Designing a nanobody against a Flavobacteriaceae endonuclease

The target, an endonuclease from Flavobacteriaceae (possibly a single domain of it): MKKSHVYFMTNKNNTVIYIGVTANLLKRVYEHKTKKYKSAFTSKYNCDKLVYFEEYSDITQAITREKQLKAGNRKKRKV

The starting nanobody, numbered sequentially along the chain: QVQLQESGGGLVQAGGSLTLSCAVSGLTLSNYVMGWFRQAPGKEREFVAAIIWSVGITYYTDSVKGRFTISRDNAKNTVFLQMNSLKPEDTAVYYCAAVRLGIGIELNELSQWSYWGQGTQVTVSS

The two are predicted to dock like this:
């Protein structure tokens, strides 16, 4: 079963922070490195360095974690 | 009401060390990036260091890498800047700042940072 990830990218000079969620980390990081999506933040700011990731058994868990990181406190995990 | 209060500035000899603190009230820091900036006389305010509060990932400008360490204390709602091997060119007013974690953040873009402290003076004598 494929794992899902919340991940952070930065540029060579470590001056930007990008947070993303994916069901295919290797493919998504490759897309960032090759600037597949020219208008994306990571292409515009040359975010080609993976600096952090967390692994989850499915994409829903990774999305929940990403929202927690952006929203701060999570009172209760009643899912 | 959000308040960021820096402390720990002062006069230090070149080669010395100093620790700055920034106490934060009025924010739940778990969804914030905390940062340090500095402004030398006649110069623009520049990025020094940042920490993503929830995960502890740190960022540094090149001129301070290996000398400065940013850290935080969850219990005290406080971010620190440990400054070692200080040089006269580190002389500046140091500012604590906060920005909410989002999809993309340019650390050196001052307009993205939502909250700022009043600054604390660091003077490094030769």
């Amino acid at each position: 079963m494929k794992k899902s990830h919340v991940y952070f990218m930065t540029n060579k000079n470590n001056t930007v922070i990008y947070i993303g969620v994916t069901a295919n980390l290797l493919k998504r990081v490759y897309e960032h490195k090759t600037k597949k999506y020219k208008s994306a933040f990571t292409s515009k700011y040359n975010c080609d360095k993976l600096v952090y990731f967390e692994e989850y058994s499915d994409i829903t868990q990774a999305i929940t974690r990403e929202k927690q990181l952006k929203a701060g406190n999570r009172k209760k995990r009643k899912v | 009401q959000v308040q960021l209060q820096e402390s720990g500035g002062g006069l230090v000899q070149a080669g010395g060390s100093l620790t700055l603190s920034c106490a934060v009230s009025g924010l739940t820091l778990s969804n914030y990036v905390m940062g340090w900036f500095r402004q030398a006389p006649g110069k623009e305010r520049e990025f020094v260091a940042a920490i993503i509060w929830s995960v502890g990932i740190t960022y540094y400008t090149d001129s301070v890498k290996g000398r400065f360490t940013i850290s935080r204390d969850n219990a005290k709602n406080t971010v620190f800047l440990q400054m070692n091997s200080l040089k006269p060119e580190d002389t500046a007013v140091y500012y604590c700042a906060a920005v909410r974690l989002g999809i993309g953040i340019e650390l050196n873009e001052l307009s993205q940072w939502s909250y700022w402290g009043q600054g604390t003076q660091v003077t490094v004598s030769s």

All structures and binding effects described here are inferred by computation, not observed in experiments.

Can the N108→Y variant out-bind the starting design? No, it is predicted to tie. The mutation replaces a small amide in the binder's CDR3 with an aromatic ring. Neither version settles into a reliable position on the target, so there are no contacts to compare, and the starting design stays.

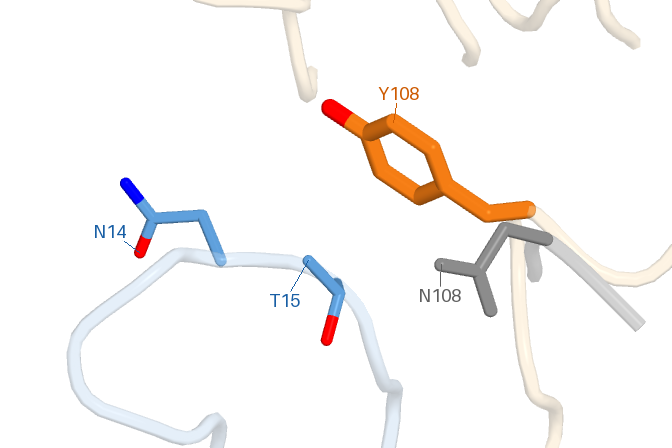
N108→Y near target N14 and T15, with the old side chain in gray, the new one in orange and the target's residues in blue. These views use one predicted model apiece and draw its polar contacts as dashes; some don't hold up in repeat predictions, and the text doesn't count them.

Which better describes the I103→H + L107→S variant: a stronger binder than the starting design, or a weaker one? Neither; its predicted binding is about the same. Two greasy CDR3 side chains become polar, but the binder's placement remains uncertain, and both mutations are dropped.

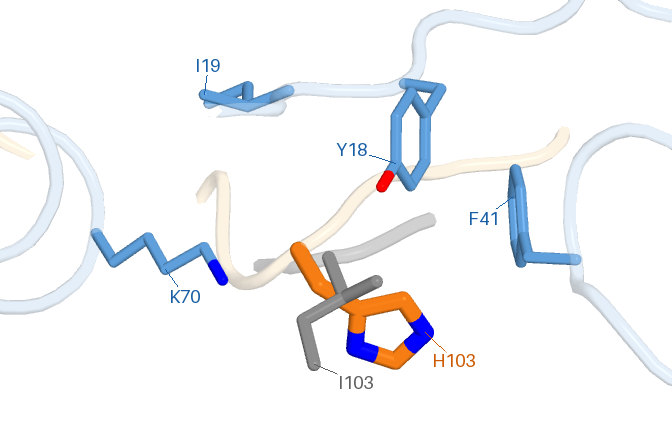
I103→H with target Y18, I19, F41 and K70.

If Y59→D were made, would you call the result a stronger or weaker binder? Weaker, by prediction. A large aromatic residue in CDR2 gives way to a short acid. Losing the ring or adding the charge could be responsible, but neither design is docked convincingly enough to tell.

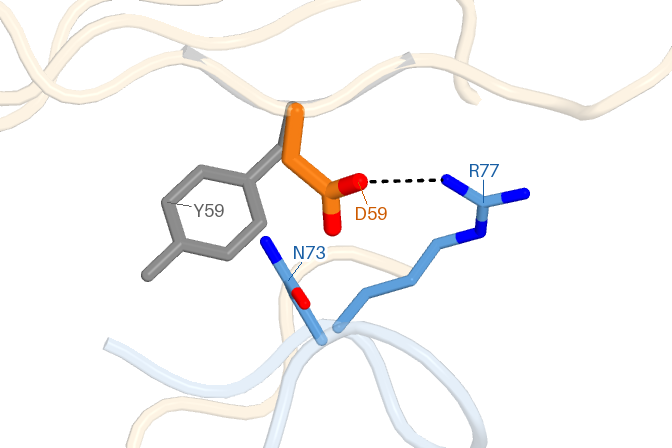
Y59→D, with the old binder laid onto the new pose, near target N73 and R77.

Can you say whether L101→R + I103→V raises binding? It doesn't; it lowers predicted binding. CDR3 trades a leucine for a long, positively charged side chain and an isoleucine for a smaller valine. Less hydrophobic surface may be the trouble, though no dependable contacts are available to confirm it.

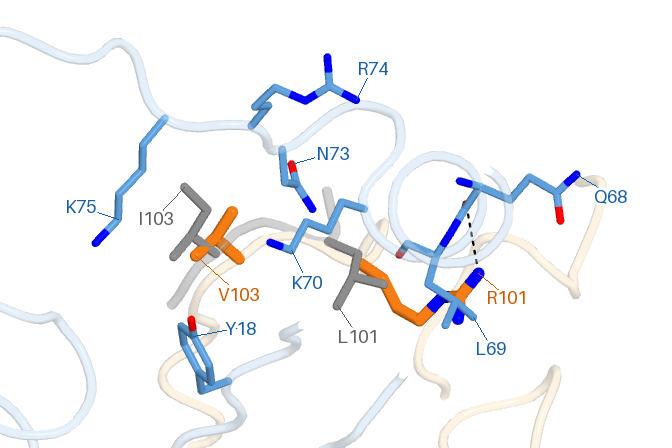
L101→R + I103→V with target Y18, L69, K70 and R74.

If we introduced L101→G + I103→S + N108→E, should we expect the binder to improve? No, expect a decline. These mutations strip two hydrophobic side chains from CDR3 and add an acid, and glycine may also loosen the loop. The binding mode stays unresolved, so no single change can be blamed.

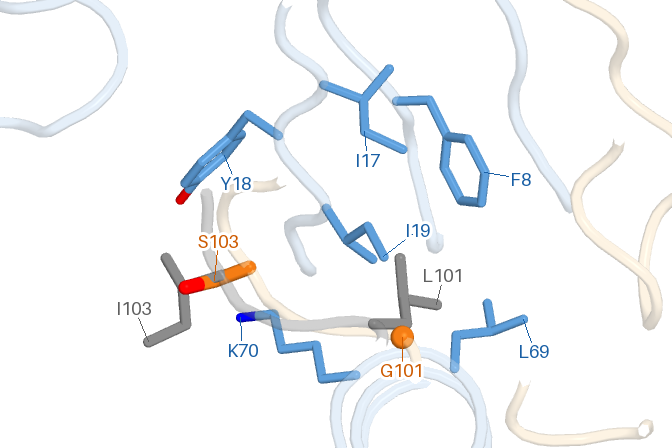
L101→G and I103→S with target F8, I17, I19 and L69.

Can the Y59→K variant out-bind the best design so far, still the starting one? No, it is predicted to fall short, again without a trustworthy docked structure. Both an acid and a base have now done worse at this CDR2 position. That suggests the tyrosine offers something, perhaps its flat ring, that a charge of either sign cannot replace.

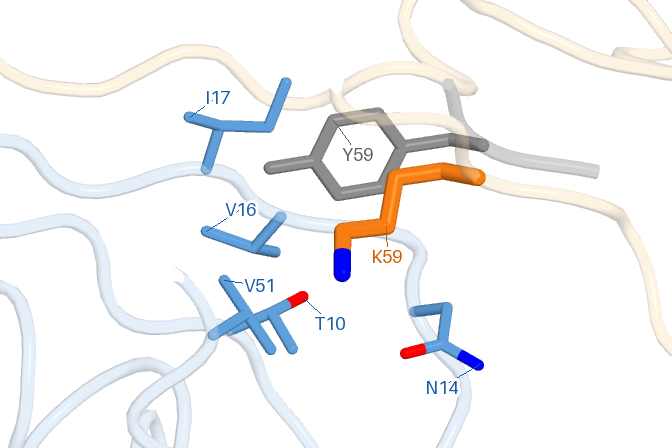
Y59→K with target T10, N14, I17 and V51.

Is the S30→Q variant a stronger binder than the best design so far, or a weaker one? Neither; it is computed to bind about equally. One neutral polar side chain replaces another in CDR1, and the extra reach produces no well-defined interface. Serine is kept.

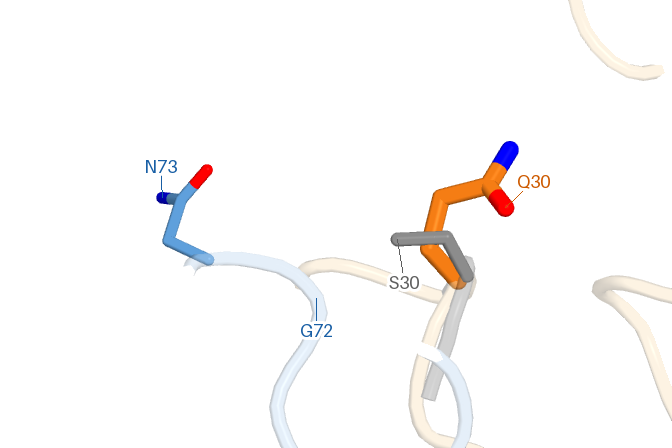
S30→Q with target G72 and N73.

If S54→E + V55→H were made, would the result be a stronger or weaker binder? Weaker, the prediction says. Two small neighbors in CDR2 become larger and more polar. With the binder's position unclear both before and after, contacts cannot explain the drop, and the starting design stands.

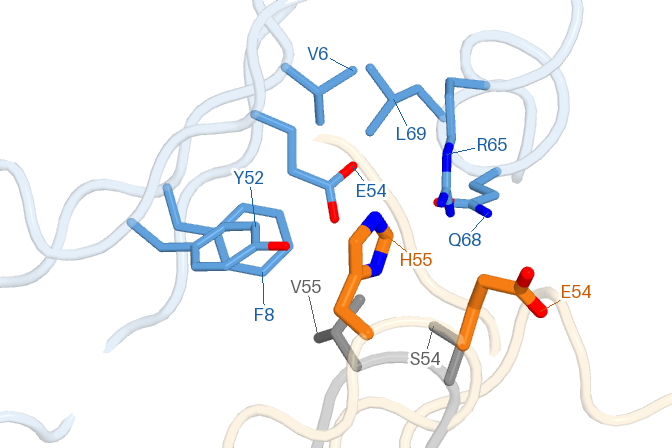
S54→E + V55→H with target F8, Y52, R65 and L69.

Does I103→F + E106→L raise binding? It does, by a large predicted margin, and the binder now takes up a well-defined position. In CDR3, F103 rests against target Y18 and F41, while its backbone hydrogen-bonds to the backbone of target I19. The binder's L106 nestles against target V16, F41 and Y45.

This patch of strand and helix is nonpolar and rich in rings. It plausibly welcomes a phenylalanine and a leucine, whereas burying a glutamate there would be costly. The two mutations share the credit, and both are carried forward in the new best design so far.

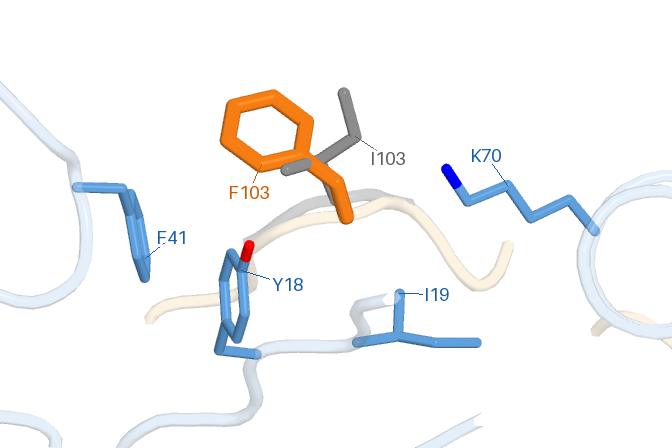
I103→F with target Y18, I19, F41 and K70.

If we introduced S30→P + I52→Y + Y59→R, should we expect the binder to improve? No, expect a steep decline, with the defined binding mode lost. Beforehand, the binder's S30 lies against target G72, its I52 against target F8 and I17, and its Y59 against target N14 and I17. A bulky tyrosine might crowd the space that isoleucine fills, and proline might distort CDR1. Arginine also repeats the unfavorable exchange of Y59 for a charged residue, but these effects cannot be separated.

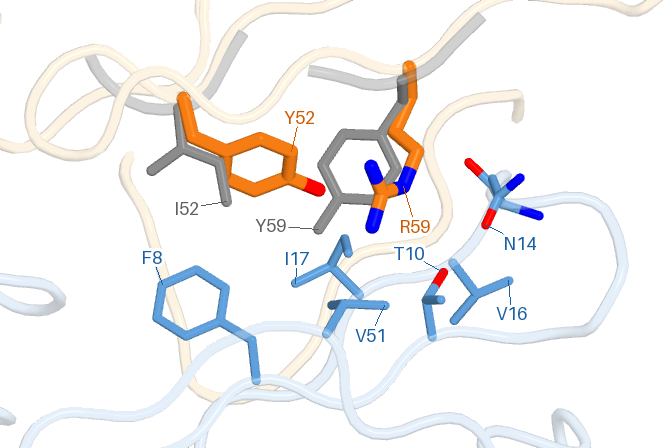
I52→Y and Y59→R with target F8, N14 and I17.

Can the N31→D variant out-bind the best design so far? No, its predicted binding falls short. In CDR1, N31 hydrogen-bonds to the backbone of target K70 and A71 and lies against both, as well as G72. Aspartate keeps the A71 contact, but its hydrogen bond goes to the G72 backbone instead. The binder's L101 also shifts from target F8 to I19.

Asparagine can donate hydrogen bonds, while aspartate normally only accepts them. That probably matters here, where a target helix ends and is likely to expose backbone carbonyls.

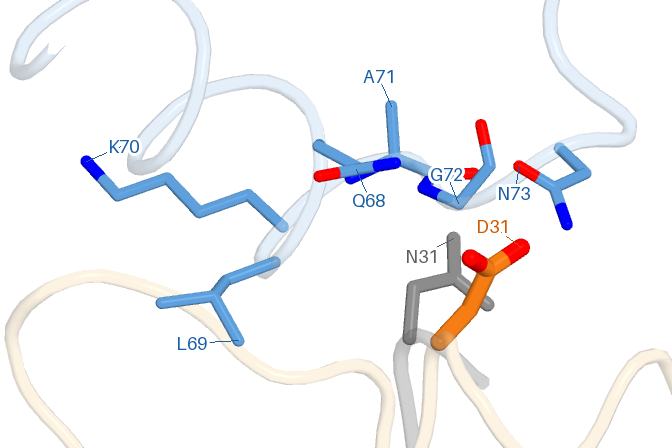
N31→D with target K70, A71 and G72.

Which better describes S54→R + L106→F + L107→Y: a stronger binder than the best design so far, or a weaker one? A much weaker one in the prediction, and it no longer docks reliably. The binder's S54 only grazes target L69, but the two CDR3 leucines are closely engaged. L106 sits among target V16, F41 and Y45, and L107 touches target T15 and I17 and forms a backbone hydrogen bond with T15. Larger rings may not fit there, although the new arginine could also contribute.

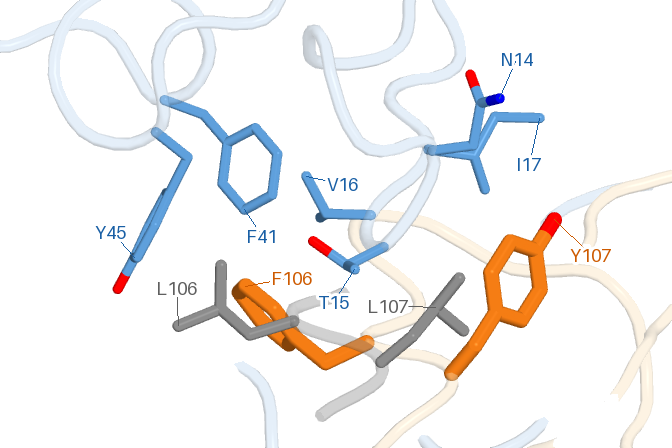
L106→F and L107→Y with target T15, V16, I17, F41 and Y45.

If T28→Y + N31→Y + S54→V were made, would you call the result stronger or weaker? Far weaker, as modelled. Position 28 in CDR1 has no lasting contact with the target either way, and V54 in CDR2 makes firmer contact with target L69 than serine does. The binder's Y31 leans on target R74, giving up asparagine's hydrogen bonds to target K70 and A71.

Elsewhere in the binder, L101 moves from target F8 to I19, and F103 loses its backbone bond to I19. The same L101 shift accompanies N31→D, which hints that N31 helps seat the binder, though this design does not isolate it.

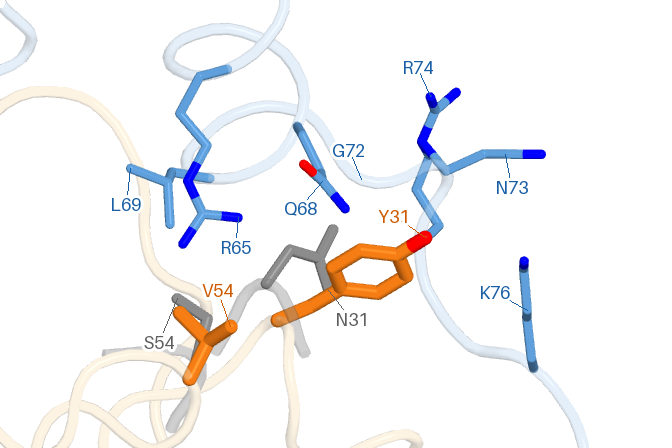
N31→Y and S54→V with target L69, G72 and R74.

Can you say whether I57→L raises binding? It does, according to the prediction. Both side chains at this CDR2 position lie against target F8 and Y52, and the binder's N31 even loses its hydrogen bond and contact with target K70, so the contacts do not explain the gain. Leucine branches farther from the backbone and may simply fit the two rings better. L57 joins F103 and L106 in the best design so far.

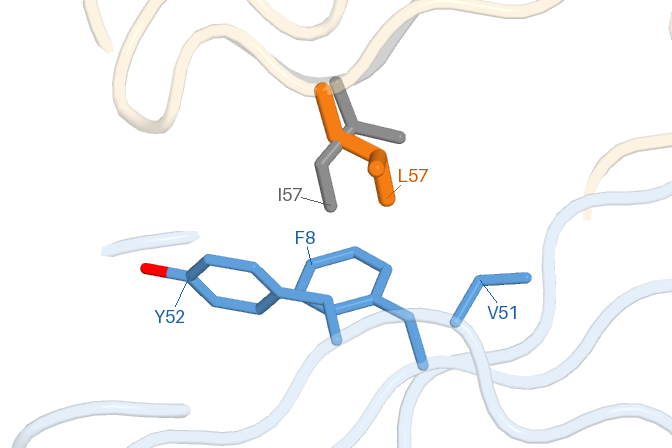
I57→L with target F8, V51 and Y52.

If we introduced L101→Y + I105→Y, should we expect an improvement? No, expect a large decline, and a binder whose placement becomes uncertain. In CDR3, L101 touches target F8 and L69, while I105 lies against target I17 and pairs with it through a backbone hydrogen bond. Tyrosine brings bulk and a polar hydroxyl to each spot. Either substitution could plausibly push the loop away from the target's strand.

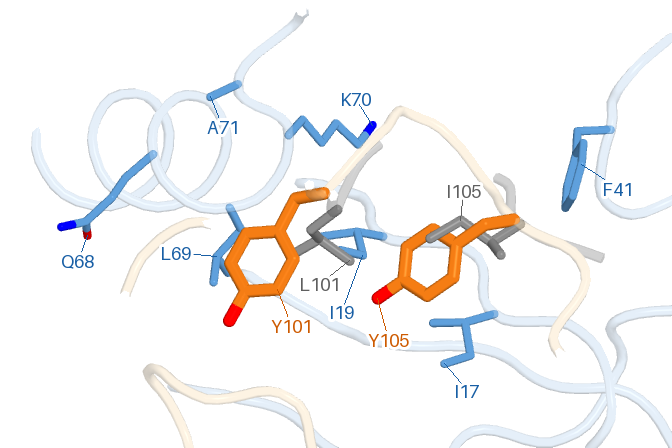
L101→Y + I105→Y with target I17, I19, F41 and L69.

Can the Y59→H + L107→F variant out-bind the best design so far? No, it is computed to fall short. The binder's F107 keeps the backbone bond to target T15 and the contacts with T15 and I17, and adds V16. H59, however, only brushes target T10, N14, I17 and V51, whereas tyrosine sits firmly against N14 and I17.

Elsewhere, the binder's V33 loses target I17, its L101 exchanges F8 for I19, and its V55 gains F8. A weaker hold around I17 is a reasonable explanation, in keeping with the other replacements of Y59, but F107 may share the blame.

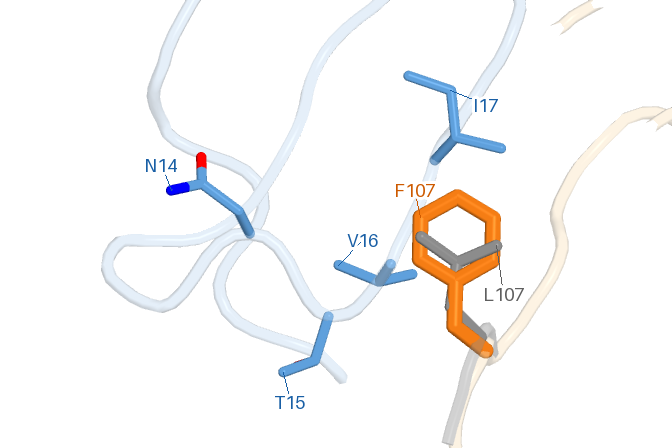
L107→F with target N14, T15, V16 and I17.

Is S30→A + L57→I + F103→M a stronger binder than the best design so far, or a weaker one? A weaker one, by prediction. Like serine, the binder's A30 makes only glancing contact with the target. I57 still meets target F8 and Y52, but it undoes a mutation that helped on its own. M103 retains target Y18 and the backbone bond to I19 while losing F41, suggesting that a flexible methionine bridges the two rings less well than phenylalanine.

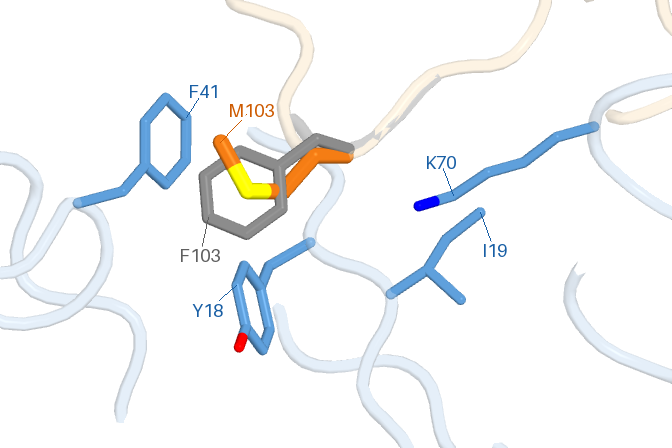
F103→M with target Y18, I19, F41 and K70.

If F103→Y + L106→T were made, would the result be stronger or weaker? Much weaker in predicted binding. The binder's Y103 keeps the contacts with target Y18 and F41 and the backbone bond to I19. T106 reaches only target Y45, letting go of V16 and F41. The visible loss thus points to the shorter, more polar threonine leaving the hydrophobic patch underfilled, although a cost from tyrosine's hydroxyl cannot be excluded.

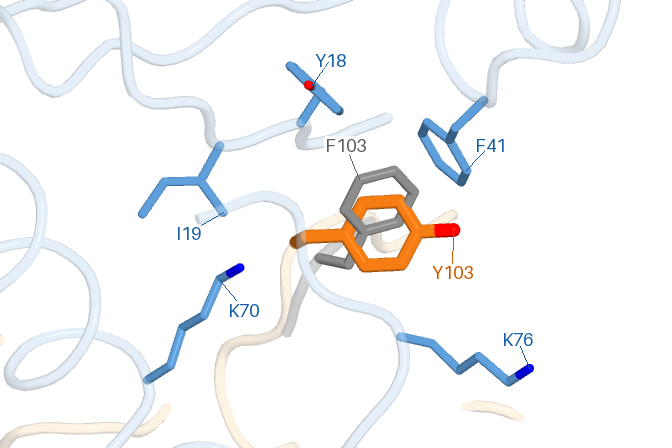
F103→Y with target Y18, I19, F41 and K70.

Does S30→Y + G102→S + N108→R raise binding? It does, in the prediction. In CDR1, S30 only skims target L69, whereas the longer Y30 hydrogen-bonds to target R65. The binder's neighboring N31 also gains hydrogen bonds to the backbone of target Q68 and L69. In CDR3, R108 lies against target T15, which asparagine hardly reaches, while S102 remains as lightly engaged with target I19 and K70 as glycine was.

Longer side chains seem to secure the edges of the interface, but none of these mutations is tested alone. All three are kept.

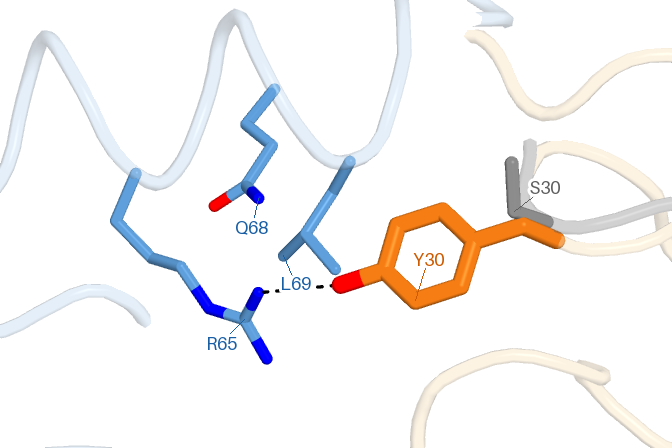
S30→Y with target R65, Q68 and L69.

The best design overall carries S30→Y + I57→L + G102→S + I103→F + E106→L + N108→R. It has a confidently modelled interface and is predicted to bind far better than the starting design.

Its sequence: QVQLQESGGGLVQAGGSLTLSCAVSGLTLYNYVMGWFRQAPGKEREFVAAIIWSVGLTYYTDSVKGRFTISRDNAKNTVFLQMNSLKPEDTAVYYCAAVRLSFGILLRELSQWSYWGQGTQVTVSS

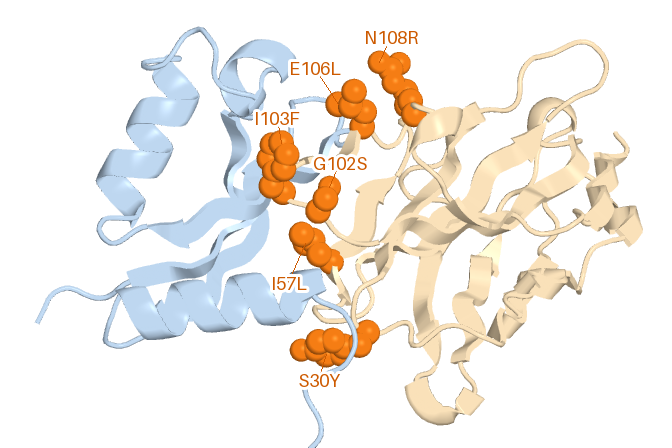
The final complex, with the target in pale blue, the binder in pale orange and the side chains that differ from the start as orange spheres.

What does this target want from a binder? The predictions favor a hydrophobic CDR3 running alongside a target strand, with the backbones of binder residues 103, 105 and 107 hydrogen-bonded to target I19, I17 and T15. They favor phenylalanine at 103, spanning target Y18 and F41, and leucine at 106, against target V16, F41 and Y45. Aliphatic side chains are preferred at 101, 105 and 107.

A second nonpolar patch, around target F8, I17 and Y52, is covered by the binder's V33, I52, V55, L57 and Y59. Here the predictions prefer leucine to isoleucine at 57, and tyrosine at 59. Polar contacts belong around the end of the target's helix, where the binder's N31 bonds to the backbone of Q68 and L69, its R100 to the backbone of K70, and its Y30 to R65. At the other edge, the binder's R108 rests on target T15.

The predictions argue against a charge at binder position 59 and against replacing N31. With less certainty, since these mutations come in groups, they also disfavor methionine at 103, a small polar residue or a larger ring at 106, and aromatic rings at 52, 101, 105 or 107.